A nanobody against a sigma-70 domain protein from the Patescibacteria group

The starting design was a 124-residue nanobody (VHH) with no settled way of sitting on its target: modeling could not place it with confidence. The target was an RNA polymerase sigma-70 domain-containing protein from the Patescibacteria group, and the sequence used may be just one domain of it.

Target sequence: MVTDEKKLVEKYKTEKYRLSHLQPRYLEVFEYRTGIVDGDSHTQKETGKKFGISSTRAAQLEARVKYELEQL

Starting nanobody: QVQLVESGGGLVQPGGSLRLSCAASGFKNSLPTSGWFRQDPGKEREFVAALLLGGRVPAYADSVKGRFTISRDNAKNTLYLQMNNPKPEDTAVYYCARGDSDDALLEENDFMYWGQGTQVTVSS

Co-folded model of the target and the binder:
């Protein structure tokens, strides 16, 4: 069964070039969170530590990328 | 005068459901960002969920994703948190908050308006 997250990641890989209007940090956070970077997904807390931001901000960056993908 | 008033808290059993409401009054217009935070006594306030970009972008903490749903009713100027399948670790005082920024990247300190909180207790 294909999950909604797997569908979203597949769409991201094909449509990333259309997201250049977002600051690069948005894409970096999304990629780290979803396992695109290293094959493993990461929690919002881990992501926050990686990028020097709060877990709250990590959640918001991810949510924005998801939203933008859904508009394509 | 600006006011946020939470309601709907109480005792709930694991696997049940509860809906929190946050009525807003005294605001000139809808603010672009609204959210829910929670706090155990003696701990830092924890992010639960937010609606960003004028209510178009929901964001959730990992701990509640898939179980809680944030929404709002603009006609009633009311923010909701639907809590499905609550767990004992969801026990906390829940606060609603509103910011005045258009930016989707808000920290707890960027939320200028807070309610007094409503207690949610999930029995073990």
């Amino acid at each position: 069964m294909v999950t909604d997250e797997k569908k979203l990641v597949e769409k991201y890989k094909t449509e990333k070039y259309r997201l250049s209007h977002l600051q690069p940090r948005y894409l970096e956070v999304f990629e780290y969170r979803t396992g695109i970077v290293d094959g493993d997904s990461h929690t919002q807390k881990e992501t926050g530590k990686k990028f020097g931001i709060s877990s709250t901000r990590a959640a918001q960056l991810e949510a924005r990328v998801k939203y933008e993908l859904e508009q394509l | 005068q600006v006011q946020l008033v939470e309601s709907g808290g109480g005792l709930v059993q694991p696997g049940g459901s509860l809906r929190l409401s946050c009525a807003a009054s005294g605001f000139k217009n809808s603010l672009p960002t609204s959210g829910w935070f929670r706090q155990d006594p003696g701990k830092e306030r924890e992010f639960v969920a937010a609606l960003l970009l004028g209510g178009r972008v929901p964001a959730y903490a990992d701990s509640v994703k898939g179980r809680f749903t944030i929404s709002r009713d603009n006609a009633k100027n009311t923010l909701y948190l639907q809590m499905n399948n609550p767990k004992p670790e969801d026990t906390a005082v829940y606060y609603c908050a509103r910011g005045d920024s258009d930016d989707a990247l808000l920290e707890e300190n960027d939320f200028m308006y807070w309610g007094q909180g409503t207690q949610v207790t999930v029995s073990s």

All structures here were computed and none measured, so every effect on binding should be read as a prediction drawn from models. Residues are numbered sequentially along each chain, without an antibody numbering scheme. Each mutant carried one substitution made on the running best, which at first was the starting design.

1. L106A, in CDR3, was judged beneficial for predicted binding. With leucine at this position the nanobody had no reliable placement. With alanine it settled onto the target, and the backbone of Ala106 formed a hydrogen bond to the target's helical Gln60. Leucine has the same backbone groups, so the smaller side chain presumably helped indirectly, perhaps by letting the loop lie more comfortably against the helix. L106A was carried forward.

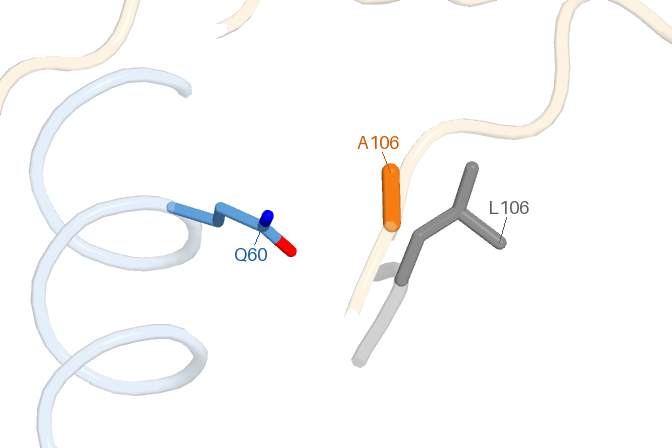
L106A beside the target's Gln60, with the old side chain in gray, the new one in orange and target residues in blue. In every panel, a dashed line is a polar contact in that particular model; the text counts only contacts that most of the models share.

2. The E107D mutant, also in CDR3, was predicted to associate about as readily as the running best. Glu107 had hydrogen-bonded to Ser54 in a target loop, and had both packed against the target's Arg57 and formed a salt bridge with it. Aspartate, one methylene shorter, kept only the bond to Ser54. Elsewhere, the nanobody's Lys65 came close to the like-charged Lys66 of the target. These changes looked unfavorable, and the contacts did not explain why they cost so little. Glu107 stayed.

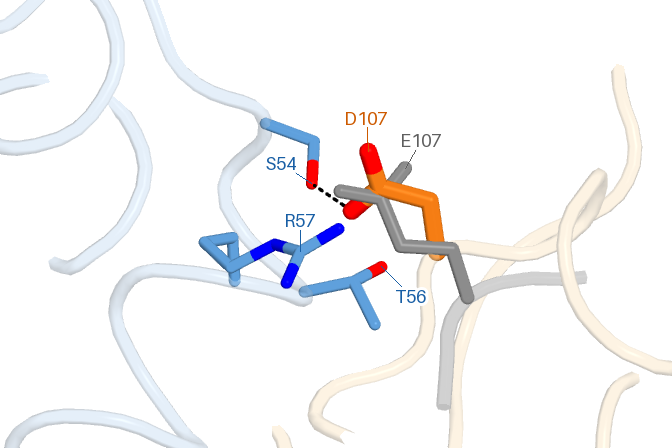
E107D with the target's Ser54, Thr56 and Arg57.

3. The A104V mutant was expected to bind about as well as the running best. Ala104, in CDR3, had only grazed the target's Tyr26, Gln60 and Arg64. Valine still brushed Tyr26 and Arg64 but no longer touched Gln60. Its two extra methyl groups found no real packing, which suggested that this position lay at the rim of the interface, where a little more hydrophobic bulk made little difference. Alanine was retained.

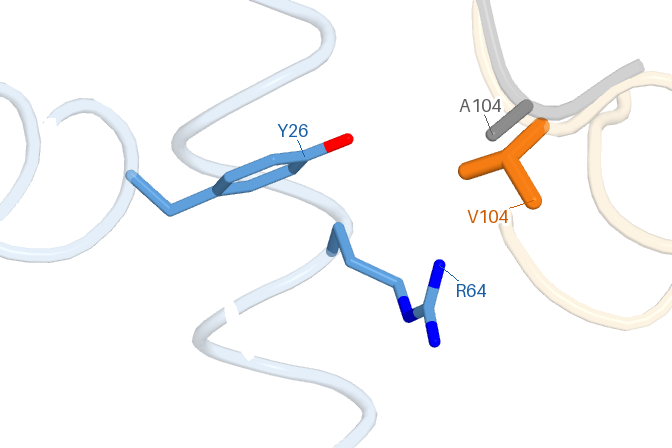
A104V with the target's Tyr26 and Arg64.

4. A106Q lowered the predicted affinity. The backbone hydrogen bond from Ala106 to the target's Gln60 gave way to a model in which the nanobody could not be confidently positioned at all. Glutamine offers hydrogen-bonding groups of its own, but it is longer and more flexible, and its amide is costly to bury without a partner. Together with the original leucine, it suggested that this part of CDR3 did best with little side chain to accommodate. Ala106 was kept.

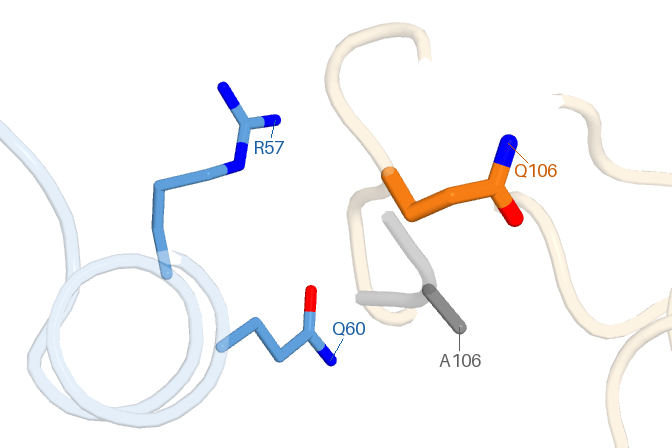
The A106Q mutant laid onto the earlier design's pose, with the target's Arg57 and Gln60.

5. For L53G, in CDR2, the computed verdict was detrimental. Leu53 had packed against the target's Arg64, and with glycine in its place the complex lost its defined arrangement. Although arginine is charged at the tip, its methylene stem makes a good surface for a hydrophobic neighbor. Removing the leucine side chain took that packing away, which was the likeliest reason for the loss. The running best kept Leu53.

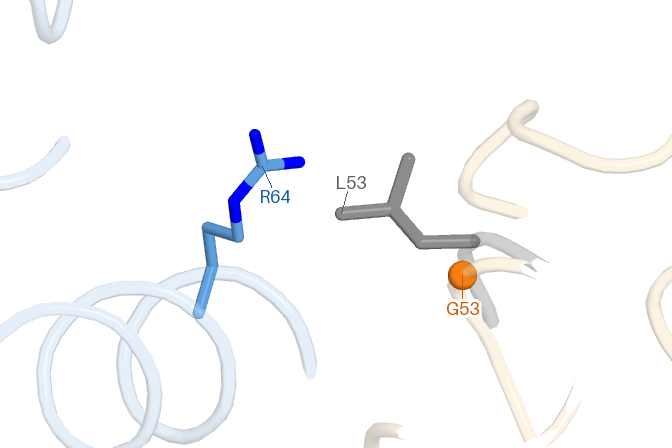
L53G with the target's Arg64.

6. The D103E mutant was predicted to associate more readily than the running best. Neither aspartate nor glutamate at this CDR3 position made a persistent contact with the target, so the contacts offered no explanation for the gain. The substitution preserved the negative charge and moved it one methylene farther from the backbone. An effect on loop shape, or on longer-range attraction to the target's arginines, was possible but remained conjecture. D103E joined L106A in the running best.

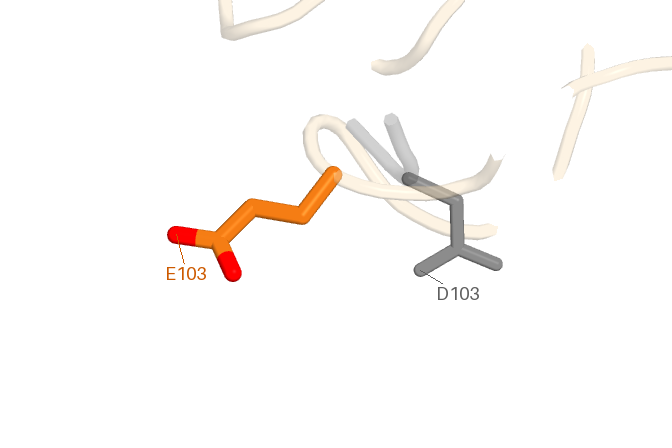
D103E in close-up, with no target residue near enough to be drawn.

7. The D102P mutant was expected to bind less avidly than the running best. Position 102, in CDR3, had no lasting contact with the target as either aspartate or proline. The difference appeared three residues along, where the nanobody's Leu105 lost its packing against the target's Leu61. Proline restricts the backbone and lacks an amide hydrogen, so it may have reshaped the loop enough to pull that hydrophobic pair apart. Asp102 remained.

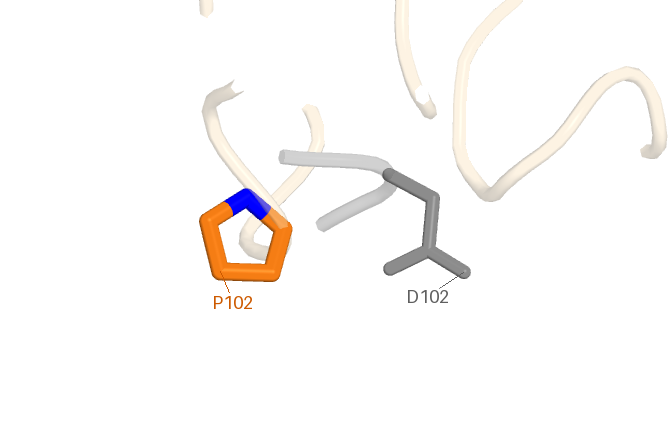
D102P in close-up, with no target residue within drawing range.

8. R56G, in CDR2, sharply lowered the predicted affinity. The nanobody's Arg56 had engaged the target's Tyr67 in two ways, by a hydrogen bond and by packing. Arginine suits a tyrosine partner, since it can lie along the ring and also donate hydrogen bonds. Glycine could reproduce neither side-chain interaction, and the mutant had no dependable docking position. The size of the loss suggested that this pair was an anchor, though added backbone freedom may also have contributed. Arg56 stayed.

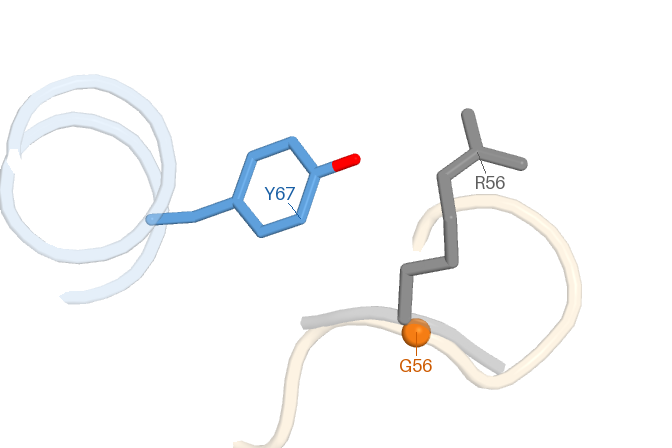
R56G with the target's Tyr67.

9. G54S was judged detrimental to predicted binding. This CDR2 position of the nanobody made no consistent contact with the target before or after the substitution, leaving the result unexplained by contacts. Glycine can adopt backbone angles that are strained for other residues, and Gly54 lay in the short stretch between Leu53 and Arg56. Serine may have disturbed the turn that presented those two side chains. Glycine was retained.

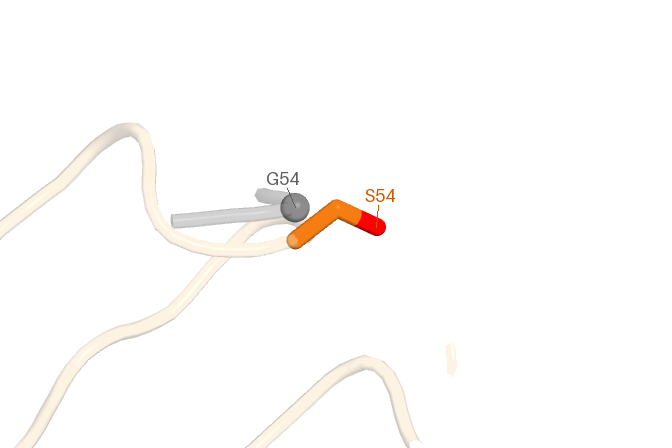
G54S in close-up, where no target residue lies close enough to show.

10. The E107D mutant, made this time on the design carrying Glu103, was predicted to associate less readily than the running best. Asp107 kept both the hydrogen bond to the target's Ser54 and the salt bridge with Arg57, but lacked glutamate's packing against that arginine. The nanobody's Lys65 again approached the target's Lys66. Either change could have contributed, although both had also occurred in the second mutant without a clear penalty, so any cost seemed to depend on the background. Glu107 was kept.

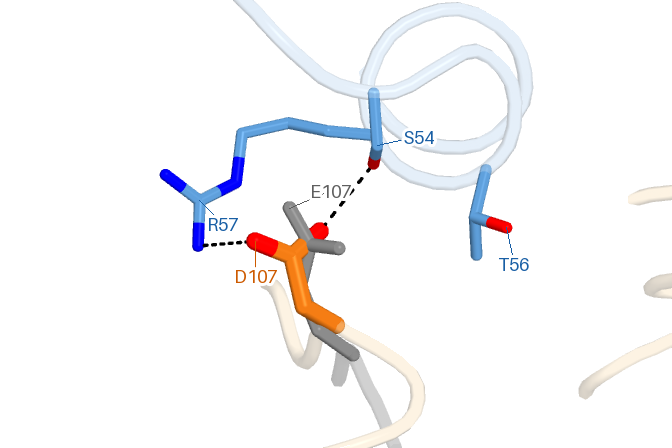
E107D on the Glu103 background, with the target's Ser54, Thr56 and Arg57.

11. The P32Y mutant, in CDR1, was expected to bind less avidly than the running best. Pro32 had no regular contact with the target, and the much larger tyrosine gained none. The interface therefore gave no direct reason for the decline. The nanobody may have lost a useful backbone restraint, or had to make room for an aromatic ring among its own loops. Pro32 remained.

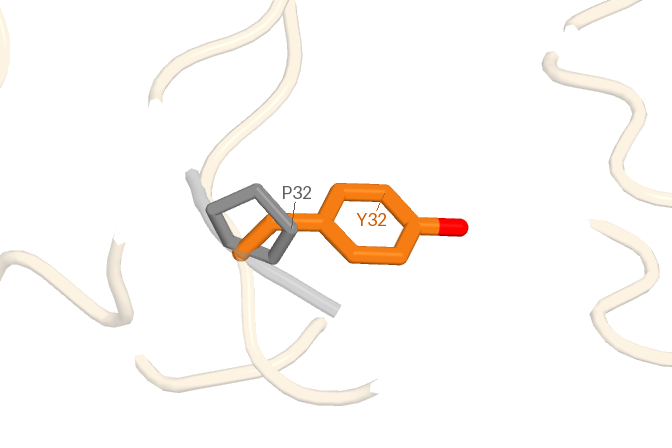
P32Y in close-up, with no target residue near enough to appear.

12. L53A caused a large drop in predicted affinity. The packing of the nanobody's Leu53 against the target's Arg64 disappeared, and alanine made no stable contact in its place. A methyl group was apparently too short to reach the arginine stem. Both truncations at this position thus pointed to a need for a substantial side chain. The contacts did not show why alanine cost more than glycine had, and the two were made on different backgrounds. Leucine stayed.

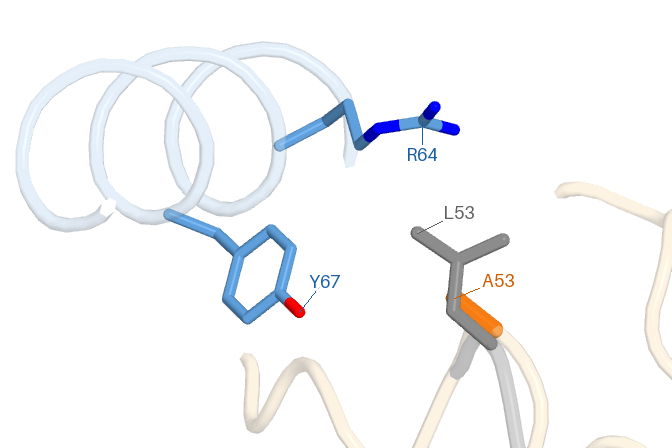
L53A with the target's Arg64 and Tyr67.

13. The computed verdict on L105W, in CDR3, was unfavorable. Leu105 had packed against the target's Arg57, Gln60 and Leu61, which lie together on about one turn of helix. Tryptophan packed against the same residues and added no new partner. The contacts alone did not account for the decline, but a broad, rigid indole may have fitted this patch less snugly than a branched aliphatic side chain. Leu105 was retained.

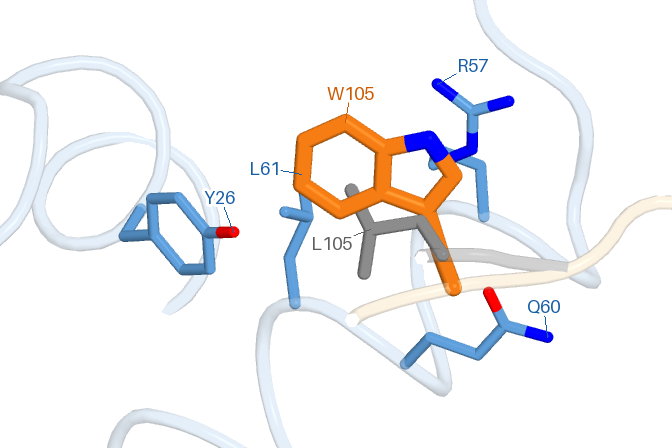
L105W with the target's Tyr26, Arg57, Gln60 and Leu61.

14. The A106Y mutant was predicted to associate less readily than the running best. Tyr106 preserved the backbone hydrogen bond to the target's Gln60, but its ring gained no contact. A large residue could therefore be accommodated here, and keeping that bond was not enough to match alanine. The extra bulk presumably carried some cost in loop fit with nothing to repay it. Ala106 stayed.

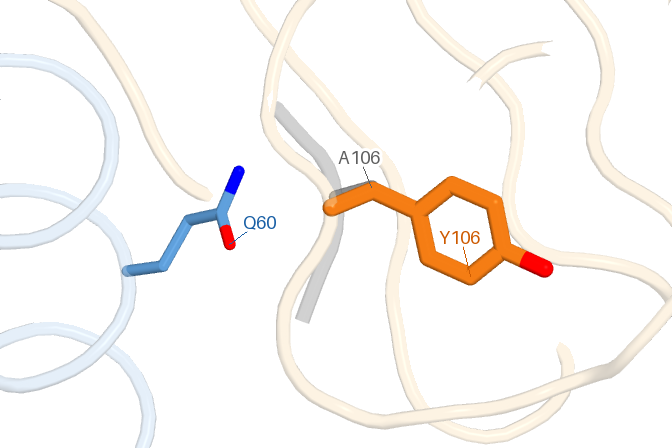
A106Y with the target's Gln60.

15. The A106N mutant was expected to bind far less avidly than the running best. Where Ala106 had held the target's Gln60 through its backbone, asparagine left the nanobody without a well-defined placement. Size alone could not explain this, because the larger tyrosine had done less harm. Asparagine's amide sits near the main chain and may have favored a different loop conformation. Alanine, the smallest residue tried here, was again kept.

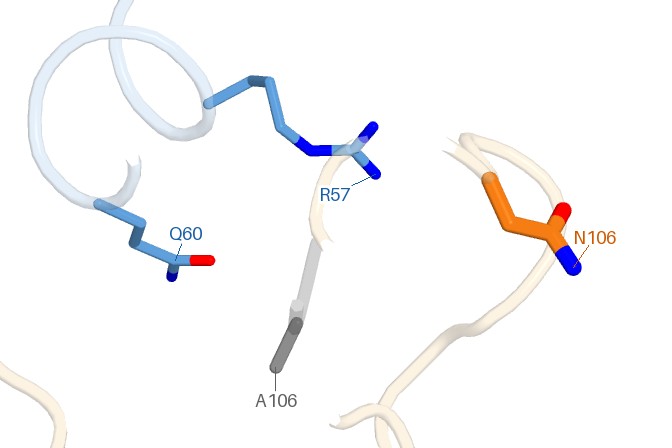
The A106N mutant superimposed on the earlier design's pose, with the target's Arg57 and Gln60.

16. P58A, in CDR2, raised the predicted affinity. Pro58 had made only glancing contact with the target's Ala63, and alanine did the same, so no new interaction accounted for the gain. Releasing the proline's backbone constraint may have let its neighbors in the nanobody, Val57 and Ala59, settle better against the target helix. P58A was carried forward with L106A and D103E.

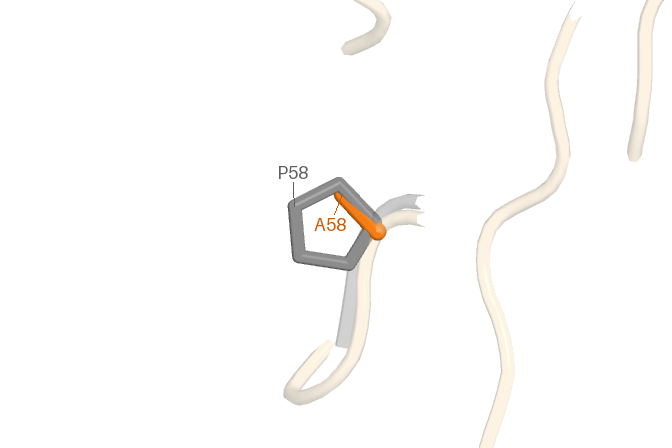
P58A in close-up, with no target residue close enough to be included.

17. E107D, now on the design carrying Ala58, was judged detrimental to predicted binding. Aspartate again held the hydrogen bond to the target's Ser54 and the salt bridge with Arg57, while giving up the packing against Arg57. This time no new like-charge approach appeared elsewhere. Across the three backgrounds, aspartate always lost that packing and never improved on glutamate, suggesting a context-dependent advantage for the longer side chain. Glu107 remained.

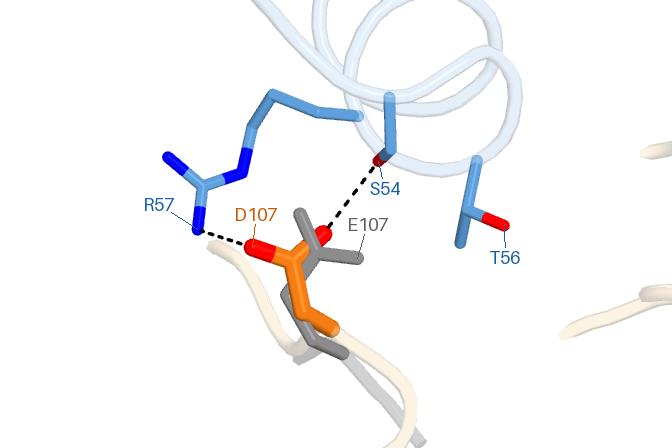
E107D on the Ala58 background, with the target's Ser54, Thr56 and Arg57.

The best design overall combined P58A, D103E and L106A. It was predicted to bind far better than the starting nanobody, although its modeled interface was only moderately confident.

Final nanobody: QVQLVESGGGLVQPGGSLRLSCAASGFKNSLPTSGWFRQDPGKEREFVAALLLGGRVAAYADSVKGRFTISRDNAKNTLYLQMNNPKPEDTAVYYCARGDSDEALAEENDFMYWGQGTQVTVSS

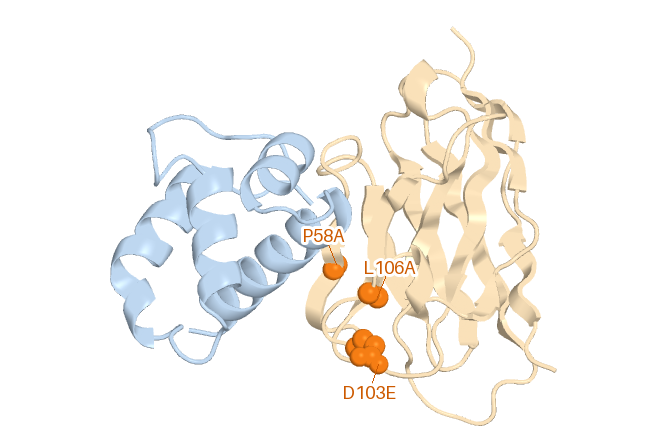
The whole final complex, with the target in pale blue, the nanobody in pale orange and the side chains that differ from the start as orange spheres.

The predictions favored a binder that covered the target's helical surface from Thr56 to Tyr67. In CDR2, they favored an arginine at position 56 to pack and hydrogen-bond with the target's Tyr67, and a leucine-sized hydrophobic side chain at 53 against Arg64. In CDR3, they favored leucine at 105 against Arg57, Gln60 and Leu61, a small alanine at 106 with its backbone bonded to Gln60, and glutamate at 107, long enough to pack on Arg57 as well as pair with its charge and bond to Ser54.

Other modeled contacts were never tested by substitution. The nanobody's Leu52 and Ala59 packed against the target's Gln60, and its Val57 against Ala63, Arg64 and Tyr67. From the framework, Phe47 packed against the target's Thr56, Tyr60 made a backbone hydrogen bond to Gln44, and Asp62 bonded to Gln44 and formed a salt bridge with Arg33. The nanobody's Lys65 paired with the target's Glu62 but sat near the like-charged Arg33 and Lys66.

At nanobody positions with little or no contact, the models preferred glutamate at 103 and alanine at 58, along with the original Pro32, Gly54 and Asp102. They argued against truncating Leu53 or Arg56, enlarging Leu105 or Ala106, shortening Glu107, or putting proline at 102.